Substitutions in a nanobody against 3-deoxy-manno-octulosonate cytidylyltransferase

The nanobody covered a surface of 3-deoxy-manno-octulosonate cytidylyltransferase formed mainly by a proline-bearing loop and a nearby helix with charged side chains. All structures and changes in binding were computed predictions, and none was checked by measurement.

Target sequence: MPQAVVVIPARWASKRFPGKVLAPLAGRPLVLHACGIASRARTVRRVIVATDDDRVRHAVEEAGFEAAMTAPDHPSGTDRVAEVARGLEEAIVIGLQADEPFLEPGDLDALASAVAAPGGPRLATLAAPLRGREAWLDPNAVKVAAAADGRALYFSRAPIPYVRRGGLLEQPPAGGPPACARLHVGVYAWRREALLEFAGLPPSPLEKAEGLEQLRALEAGWRVLVLPASGRPMGVDTPEDLERAEREFGRTTGTGPR

Starting nanobody: QVQLQESGGGLVQAGGSLRLSCAVSGITLIIDYYYWYRQAPGKQRELVAIILKKGIGYYADSAKGRFTISRDNTKNTVYLQMDNLKPEDTAVYYCNASVGYRTYWGQGTQVTVSS

Co-folded model of the target and the binder:
């Protein structure tokens, strides 16, 4: 079984939800749910919260998890993960966002195993079924098109794929997304060396146009593997998302992540 | 039934001080995390302060240096001392108590800071 390190980028600043990573969810700060998920994955030998702020570091350490201070001006969570990864010896690094409190630990194991396989991809990520037309049209919900073998073909904020059944006058068609339309779940497993190489690459044209950093990997010619997410992933970006997460969490579990 | 009762709000002139209290009843556990949040008209609820079980407090940037969060575990009560108040501090202030995989919110107390 491969051994991976999970790095959870968790900065204080959030435009839509300042201090989000410390916001209360089911009895604990939001970031600790990601820590708990990562700690329950069988392939994960170490969990590190990468932050830019002592408030976050102290809350994480007081709960018994490892934290690392990182540069405050990283342009992305992936760059923050890469900073930590430079000091690691483990071959597999998983970037897990602090705002994914419903991710299944087994999905982290699947990602680590895929990247660790001989001849495996440099980078793997997750996708879930789209839940209705609204998500398909929402530019904040990232869509992914993948080949039958799971190789990512493209990621976009647009409602991909183009569905011809609606004709030219109604695109995307009035019905819901096709079954092949997938919602990208922004969790990544990397070969450590590939992550460090990725962080050194300049932003690519499609990456800039879409505001999607994973397109840099596709434009560099990398095979990016897309695995199915289990369960019902739900991100927290706003206070309203947090309220919805609290209701969902309280209904389905009494013992939530540590 | 767990209940949170905020008190200590009111009207104060800019530069003044207020002390908010939030008493938790209906639970015998020591609370793991207390929060103060606030919500101004037309704005989203925002974090003001958090106090951890060991008593260390942390503050949003807007509150740092002016506000002090504290807790008294024998009374199951959290406090927010607000000094040098500004008109932009006008909001409904909510306490939150988090423990045992559960999160509880108070109904809020109004703080109004006049120019």
């Amino acid at each position: 079984m491969p051994q991976a390190v999970v790095v959870i980028p968790a900065r204080w600043a959030s435009k839509r939800f300042p201090g989000k990573v410390l916001a209360p969810l089911a009895g604990r700060p939001l970031v600790l749910h990601a820590c708990g998920i990562a700690s329950r994955a069988r392939t994960v030998r170490r969990v590190i919260v990468a932050t830019d702020d002592d408030r976050v570091r102290h809350a994480v350490e007081e709960a018994g998890f490892e934290a690392a201070m990182t540069a405050p001006d990283h342009p992305s969570g992936t760059d923050r993960v890469a900073e930590v990864a430079r000091g690691l010896e483990e071959a597999i690094v998983i970037g897990l966002q602090a705002d994914e409190p419903f991710l299944e630990p087994g999905d982290l194991d699947a990602l680590a195993s895929a990247v660790a396989a001989p001849g495996g991809p440099r980078l793997a990520t997750l996708a879930a079924p789209l839940r209705g037309r609204e998500a398909w049209l929402d530019p904040n919900a990232v869509k992914v098109a993948a080949a039958a073998d799971g190789r990512a073909l493209y990621f976009s904020r647009a409602p991909i794929p183009y569905v011809r059944r609606g004709g030219l006058l109604e695109q995307p068609p009035a019905g819901g997304p096709p079954a092949c339309a997938r919602l990208h779940v922004g969790v990544y497993a990397w070969r450590r060396e590939a992550l460090l190489e990725f962080a050194g690459l300049p932003p690519s044209p499609l990456e800039k146009a879409e505001g999607l950093e994973q397109l840099r990997a596709l434009e560099a010619g990398w095979r990016v593997l897309v695995l199915p997410a289990s369960g019902r992933p739900m991100g927290v970006d706003t206070p309203e998302d947090l309220e919805r997460a609290e209701r969902e969490f309280g209904r389905t579990t009494g013992t939530g992540p540590r | 039934q767990v209940q949170l009762q905020e008190s200590g709000g009111g009207l104060v002139q800019a530069g003044g001080s207020l002390r908010l209290s939030c008493a938790v009843s209906g639970i015998t556990l020591i609370i793991d995390y207390y929060y103060w949040y606030r919500q101004a008209p037309g704005k989203q609820r925002e974090l003001v302060a958090i106090i951890l079980k060991k008593g260390i407090g942390y503050y949003a940037d807007s509150a740092k240096g002016r506000f002090t969060i504290s807790r008294d575990n024998t009374k199951n009560t959290v406090y927010l001392q607000m000094d040098n108040l500004k008109p932009e501090d006008t909001a409904v202030y909510y306490c939150n108590a988090s423990v045992g995989y559960r999160t509880y919110w108070g109904q809020g107390t109004q703080v109004t800071v006049s120019s």

Residues were numbered sequentially along each chain, without an antibody scheme. At the start, the binder's CDR1 and CDR3 lay against the target loop from Ala23 to Pro29, while CDR2 met the target helix from Arg55 to Glu62. Each round modified the incumbent, the best design up to that point.

Round 1 tried Ser98Thr/Val99Glu/Thr103Met in CDR3. Ser98 had rested on target Gly27 and Val99 had grazed it, while Thr103 had touched target Pro24 and hydrogen-bonded to the backbone of Ala26 and Gly27. The variant was predicted to be far worse than the incumbent. No reliable bound arrangement emerged. Methionine lacks threonine's hydroxyl, a plausible cost against exposed backbone, though any of the substitutions could have been responsible.

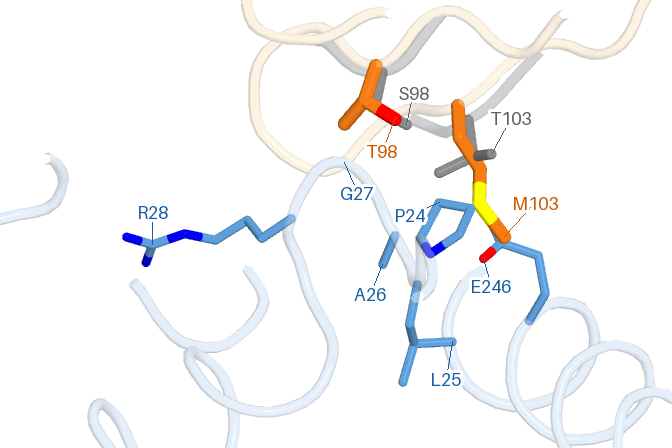
Thr103Met and Ser98Thr laid onto the earlier pose near target Pro24, Ala26 and Gly27, with old side chains gray, new ones orange and target residues blue. Dashes in these pictures mark polar contacts in a single prediction; only those that persist from model to model count as bonds in the text.

Round 2 tested Thr103Asn alone, replacing the threonine that bonded to the target loop. Binding was predicted to be looser than the incumbent's. Asn103 kept Pro24 and the Gly27 bond, gave up the Ala26 bond, and reached target Glu246 with a hydrogen bond. Elsewhere, binder Arg102 gained target Thr255 and binder Leu52 lost target Ala59. The new contacts apparently did not repay the losses in this setting.

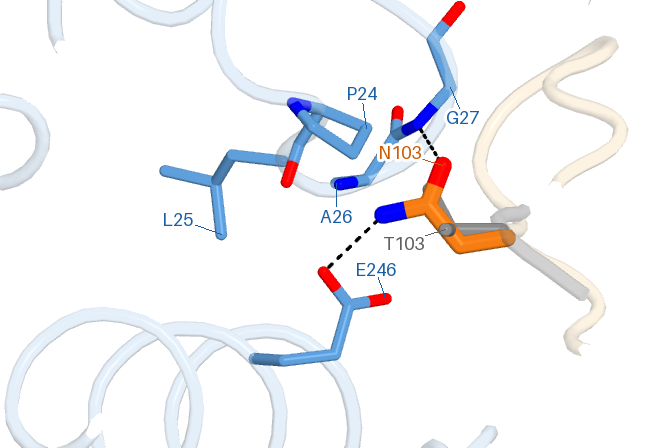
Thr103Asn with target Pro24, Ala26, Gly27 and Glu246.

Round 3 combined Tyr59Arg/Ser98Pro. The backbone of Tyr59, in CDR2, had hydrogen-bonded to target Arg55, and Ser98 had sat against Gly27. Predicted affinity fell far below the incumbent's. The complex could not be modelled with confidence. Proline may have distorted CDR3, or the new arginine may have been repelled by Arg55.

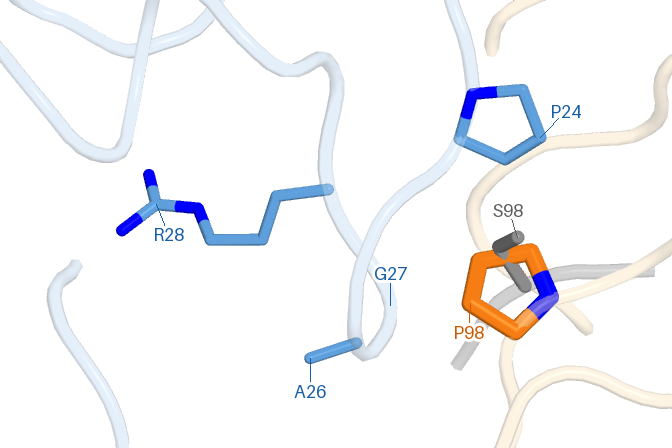
Ser98Pro laid onto the earlier pose beside target Ala26, Gly27 and Arg28.

Round 4 introduced Ser98Asn/Tyr101Gln/Arg102Thr. Beside Ser98 and its Gly27 contact, Tyr101 and Arg102 had only brushed target Ala26 and Gly27, with Tyr101 also skimming Gly254. The computed result was much worse than the incumbent. The new residues made similar local contacts, and binder Ile50 gained target Leu22, but binder Leu52, Lys54 and Asn96 lost Ala59, Glu62 and Pro24, respectively. This suggested that altering CDR3 had shifted the whole nanobody.

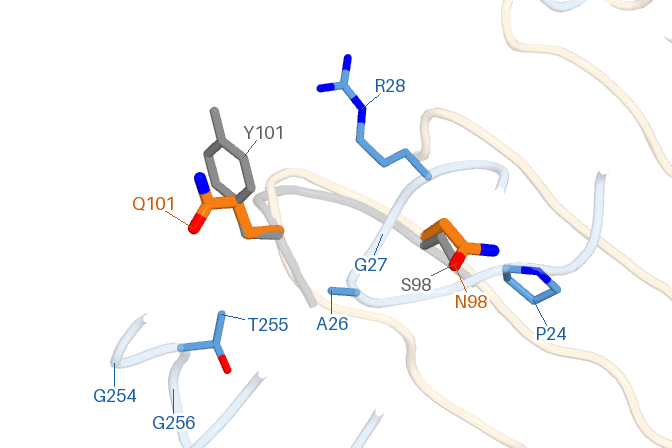
Tyr101Gln and Ser98Asn near target Ala26, Gly27 and Gly254.

Round 5 made the single substitution Tyr33Arg in CDR1, where the tyrosine had lain against target Arg28 and Pro29. The model indicated much looser binding. It found no dependable placement for the variant. An aromatic ring suits both proline and the flat face of arginine, so the substitution probably removed good packing while bringing like charges together.

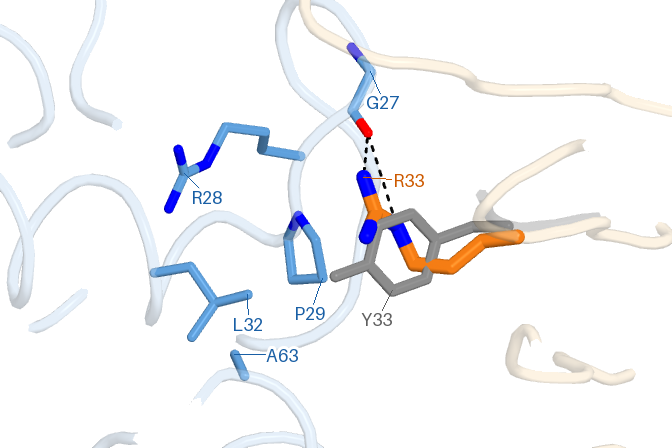
Tyr33Arg with target Arg28 and Pro29.

Round 6 paired Asn96Ser/Arg102Tyr in CDR3. Asn96 had contacted target Pro24, and Arg102 had lightly met Ala26 and Gly27. Expected affinity was far lower than the incumbent's. The binding geometry was uncertain. The shorter serine may have left Pro24 less covered, but its effect could not be separated from the tyrosine's.

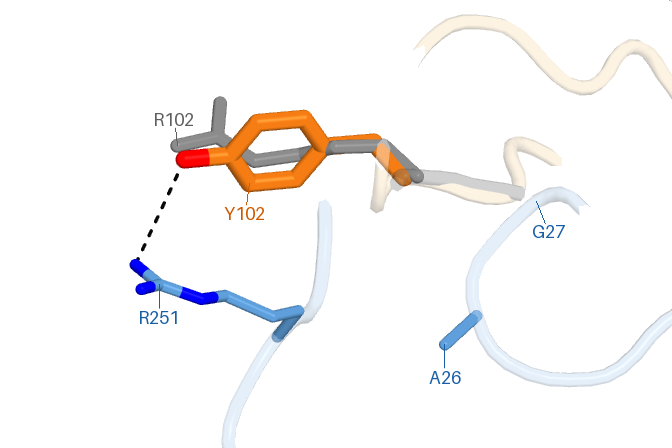
Arg102Tyr near target Ala26, Gly27 and Arg251.

Round 7 tried Tyr33Met/Tyr35Met/Thr103Asn. Tyr33 had covered target Arg28 and Pro29, and Thr103 had held the loop backbone. Tyr35, also in CDR1, had hydrogen-bonded to the backbone of target Leu22 while touching Ala23 and Pro24. The prediction was far worse than the incumbent. No trustworthy complex resulted. Since Thr103Asn alone had cost less, replacing the rings with flexible methionines probably added to the damage.

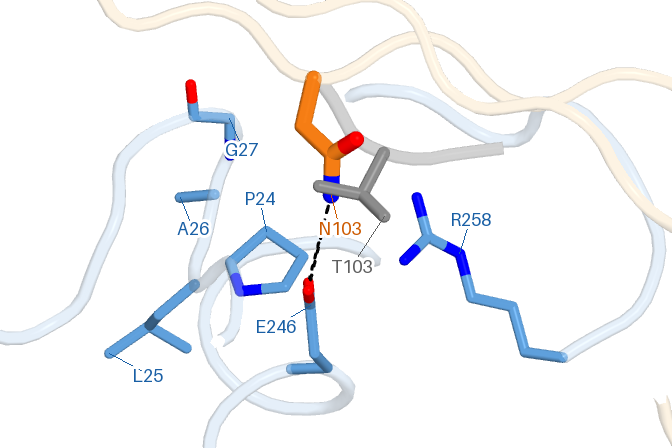
Thr103Asn beside target Pro24, Ala26, Gly27 and Glu246.

Round 8 tested Ser98Gln/Thr103Val, changing both small hydroxyl-bearing residues that met target Gly27. Binding was expected to be much looser. The model settled on no clear orientation. Valine matches threonine's shape but cannot hydrogen-bond through its side chain, and glutamine may have been too long for position 98.

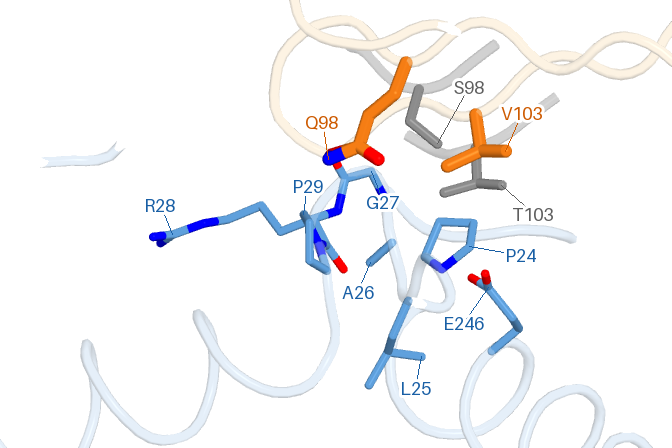
Thr103Val and Ser98Gln near target Pro24, Ala26 and Gly27.

Round 9 introduced Leu29Arg/Ile56Lys, in CDR1 and CDR2. Neither old residue had touched the target consistently. Predicted affinity was higher, and the variant became the incumbent. The new residues also lacked persistent contacts, so the contacts did not explain the gain. Attraction between Lys56 and nearby target Glu62 was one possibility, but neither substitution was tested alone.

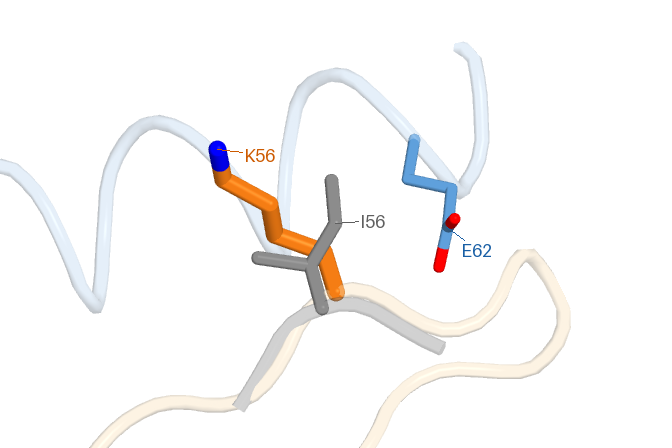
Ile56Lys with target Glu62.

Round 10 tested Tyr35Phe, removing the hydroxyl from the residue that bonded to target Leu22 and covered Ala23 and Pro24. The variant was computed to be far worse than the incumbent. Its position on the target was unresolved. Because the ring remained, the loss pointed to the hydroxyl and its bond to the target backbone.

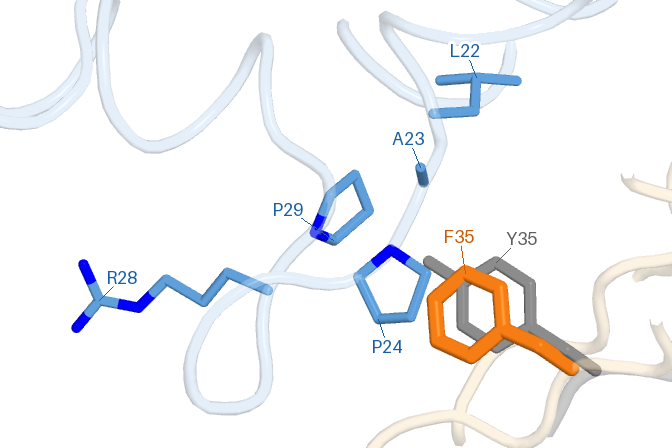
Tyr35Phe with target Leu22, Ala23 and Pro24.

Round 11 made Tyr58Gln in CDR2, where the tyrosine had leaned on target Arg55 and His58. Binding was predicted to be tighter, and the substitution was carried forward. Gln58 touched Arg55 and hydrogen-bonded to its backbone. Binder Leu52 and Lys56 now reached target His58, and the backbone of binder Lys53 bonded to Glu62. A slimmer side chain may have let CDR2 settle closer to the helix.

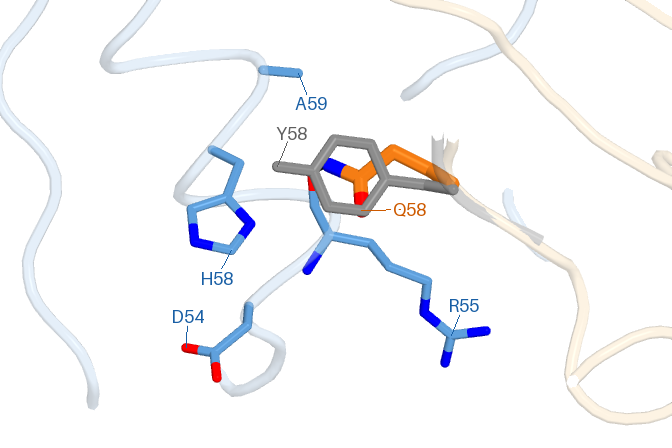
Tyr58Gln with target Arg55, His58 and Ala59.

Round 12 combined Tyr33Gly/Arg102Gly. Tyr33 had covered target Arg28 and Pro29, and in this incumbent Arg102 had shared a backbone-to-backbone hydrogen bond with Gly27. Modelled affinity was far lower. No convincing complex was obtained. Loss of the ring was a likely cause, consistent with round 5, although glycine could also have loosened CDR3.

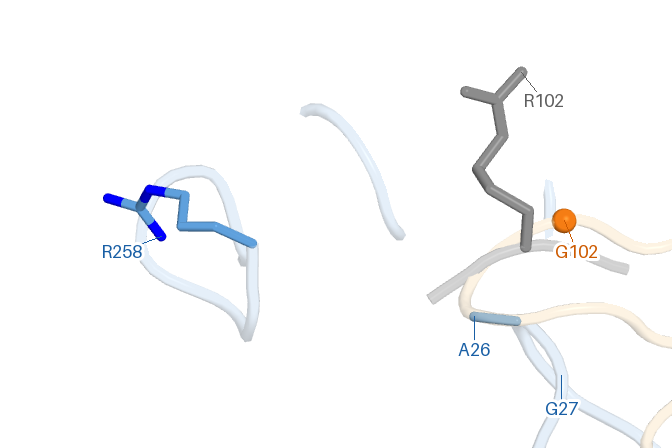
Arg102Gly near target Ala26, Gly27 and Arg258.

Round 13 tried Gln58Leu/Tyr101Arg/Thr103Asn. Gln58 had bonded to target Arg55, Tyr101 had grazed Ala26 and Gly27, and Thr103 had touched Pro24 and bonded to the loop backbone. The variant was predicted to be better and became the incumbent. Leu58 lay against Arg55 and His58, while Arg101 remained peripheral. Asn103 hydrogen-bonded to Glu246 and to the backbone of Pro24 and Gly27. Binder Ile50 gained target Leu22, whereas Leu52 lost His58 and Arg102 lost its Gly27 bond. Leucine plausibly supplied packing without tyrosine's bulk, but no substitution could be credited individually, especially as Thr103Asn alone had been unfavorable.

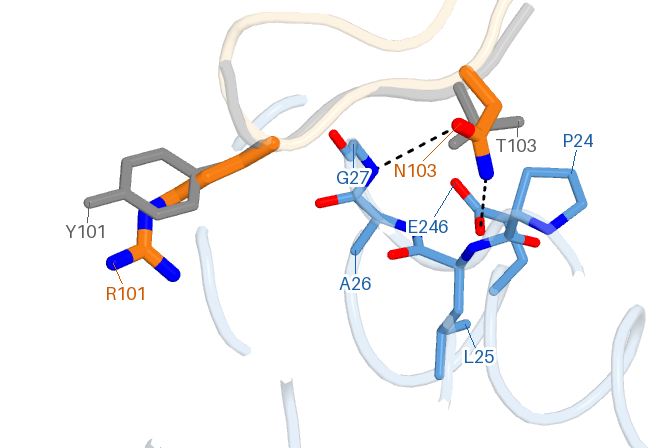
Thr103Asn and Tyr101Arg with target Pro24, Ala26, Gly27 and Glu246.

Round 14 tested Tyr35Phe/Asn96Asp/Arg102Val. Tyr35 had bonded to target Leu22 and touched Ala23 and Pro24, Asn96 had met Pro24, and Arg102 had by now bonded to the backbone of Thr255. Binding was computed to be looser than the incumbent's. Phe35 and Asp96 kept Pro24, but the Leu22 bond and Ala23 contact disappeared, and Val102 only skimmed the target. The lost hydrogen bonds probably contributed, though the decline was milder than in round 10.

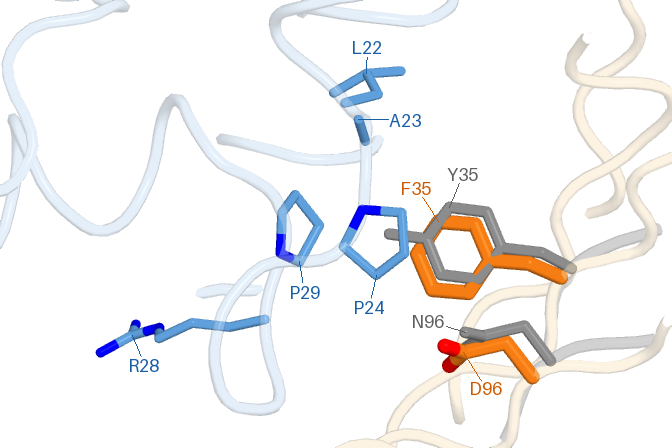
Tyr35Phe and Asn96Asp near target Leu22, Ala23 and Pro24.

Round 15 introduced Tyr35Leu/Tyr59Trp/Ser98Asn. The old residues had held target Leu22 through Pro24, Arg55 and Gly27, respectively. Predicted affinity was far lower than the incumbent's. The nanobody could not be placed reliably. Leucine removed both ring and hydroxyl at position 35, although the larger residues at 59 and 98 may also have interfered.

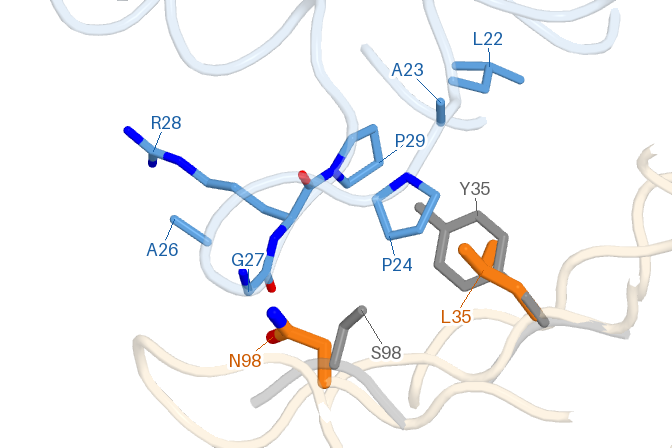
Tyr35Leu and Ser98Asn laid onto the earlier pose near target Leu22, Pro24 and Gly27.

The best design was that of round 13, carrying Leu29Arg/Ile56Lys/Tyr58Leu/Tyr101Arg/Thr103Asn relative to the start. It was predicted to bind far better than the starting nanobody, with a confidently modelled interface.

Final nanobody: QVQLQESGGGLVQAGGSLRLSCAVSGITRIIDYYYWYRQAPGKQRELVAIILKKGKGLYADSAKGRFTISRDNTKNTVYLQMDNLKPEDTAVYYCNASVGRRNYWGQGTQVTVSS

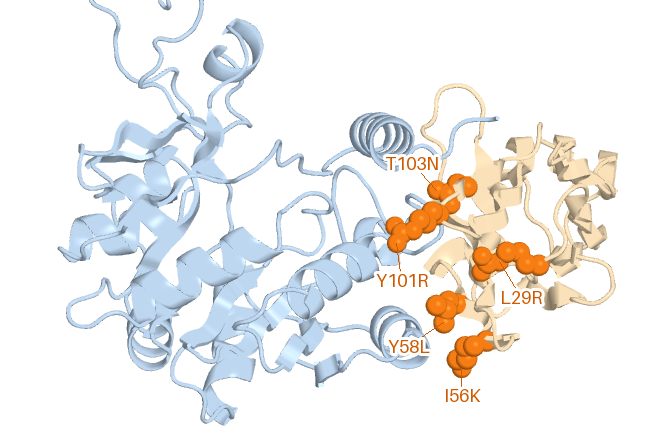
The whole final complex, with the target pale blue, the binder pale orange and side chains that differ from the start as orange spheres.

Along the target loop, the predictions favored rings and well-placed polar groups: binder Tyr33 over Arg28 and Pro29, and Tyr35 over Pro24 with its hydroxyl available to the Leu22 backbone. Position 103 appeared to need a small hydrogen-bonding side chain, with asparagine favored only alongside other changes. Variants replacing binder Asn96, Ser98, Tyr59 or Arg102 all fared worse, although none of these positions was tested alone.

Along the target helix, the predictions favored something smaller than tyrosine at binder position 58, either glutamine or, in combination, leucine. Binder Leu52 and Lys54 met target Glu62, and Asp61 formed a salt bridge with Arg55, all three retained untested. Added positive charge accompanied gains at the binder's edges, but was disfavored at position 33, facing Arg28. The changes to avoid were removing either CDR1 ring at the interface, dropping the Tyr35 hydroxyl and, less certainly, enlarging Ser98 or making position 103 nonpolar.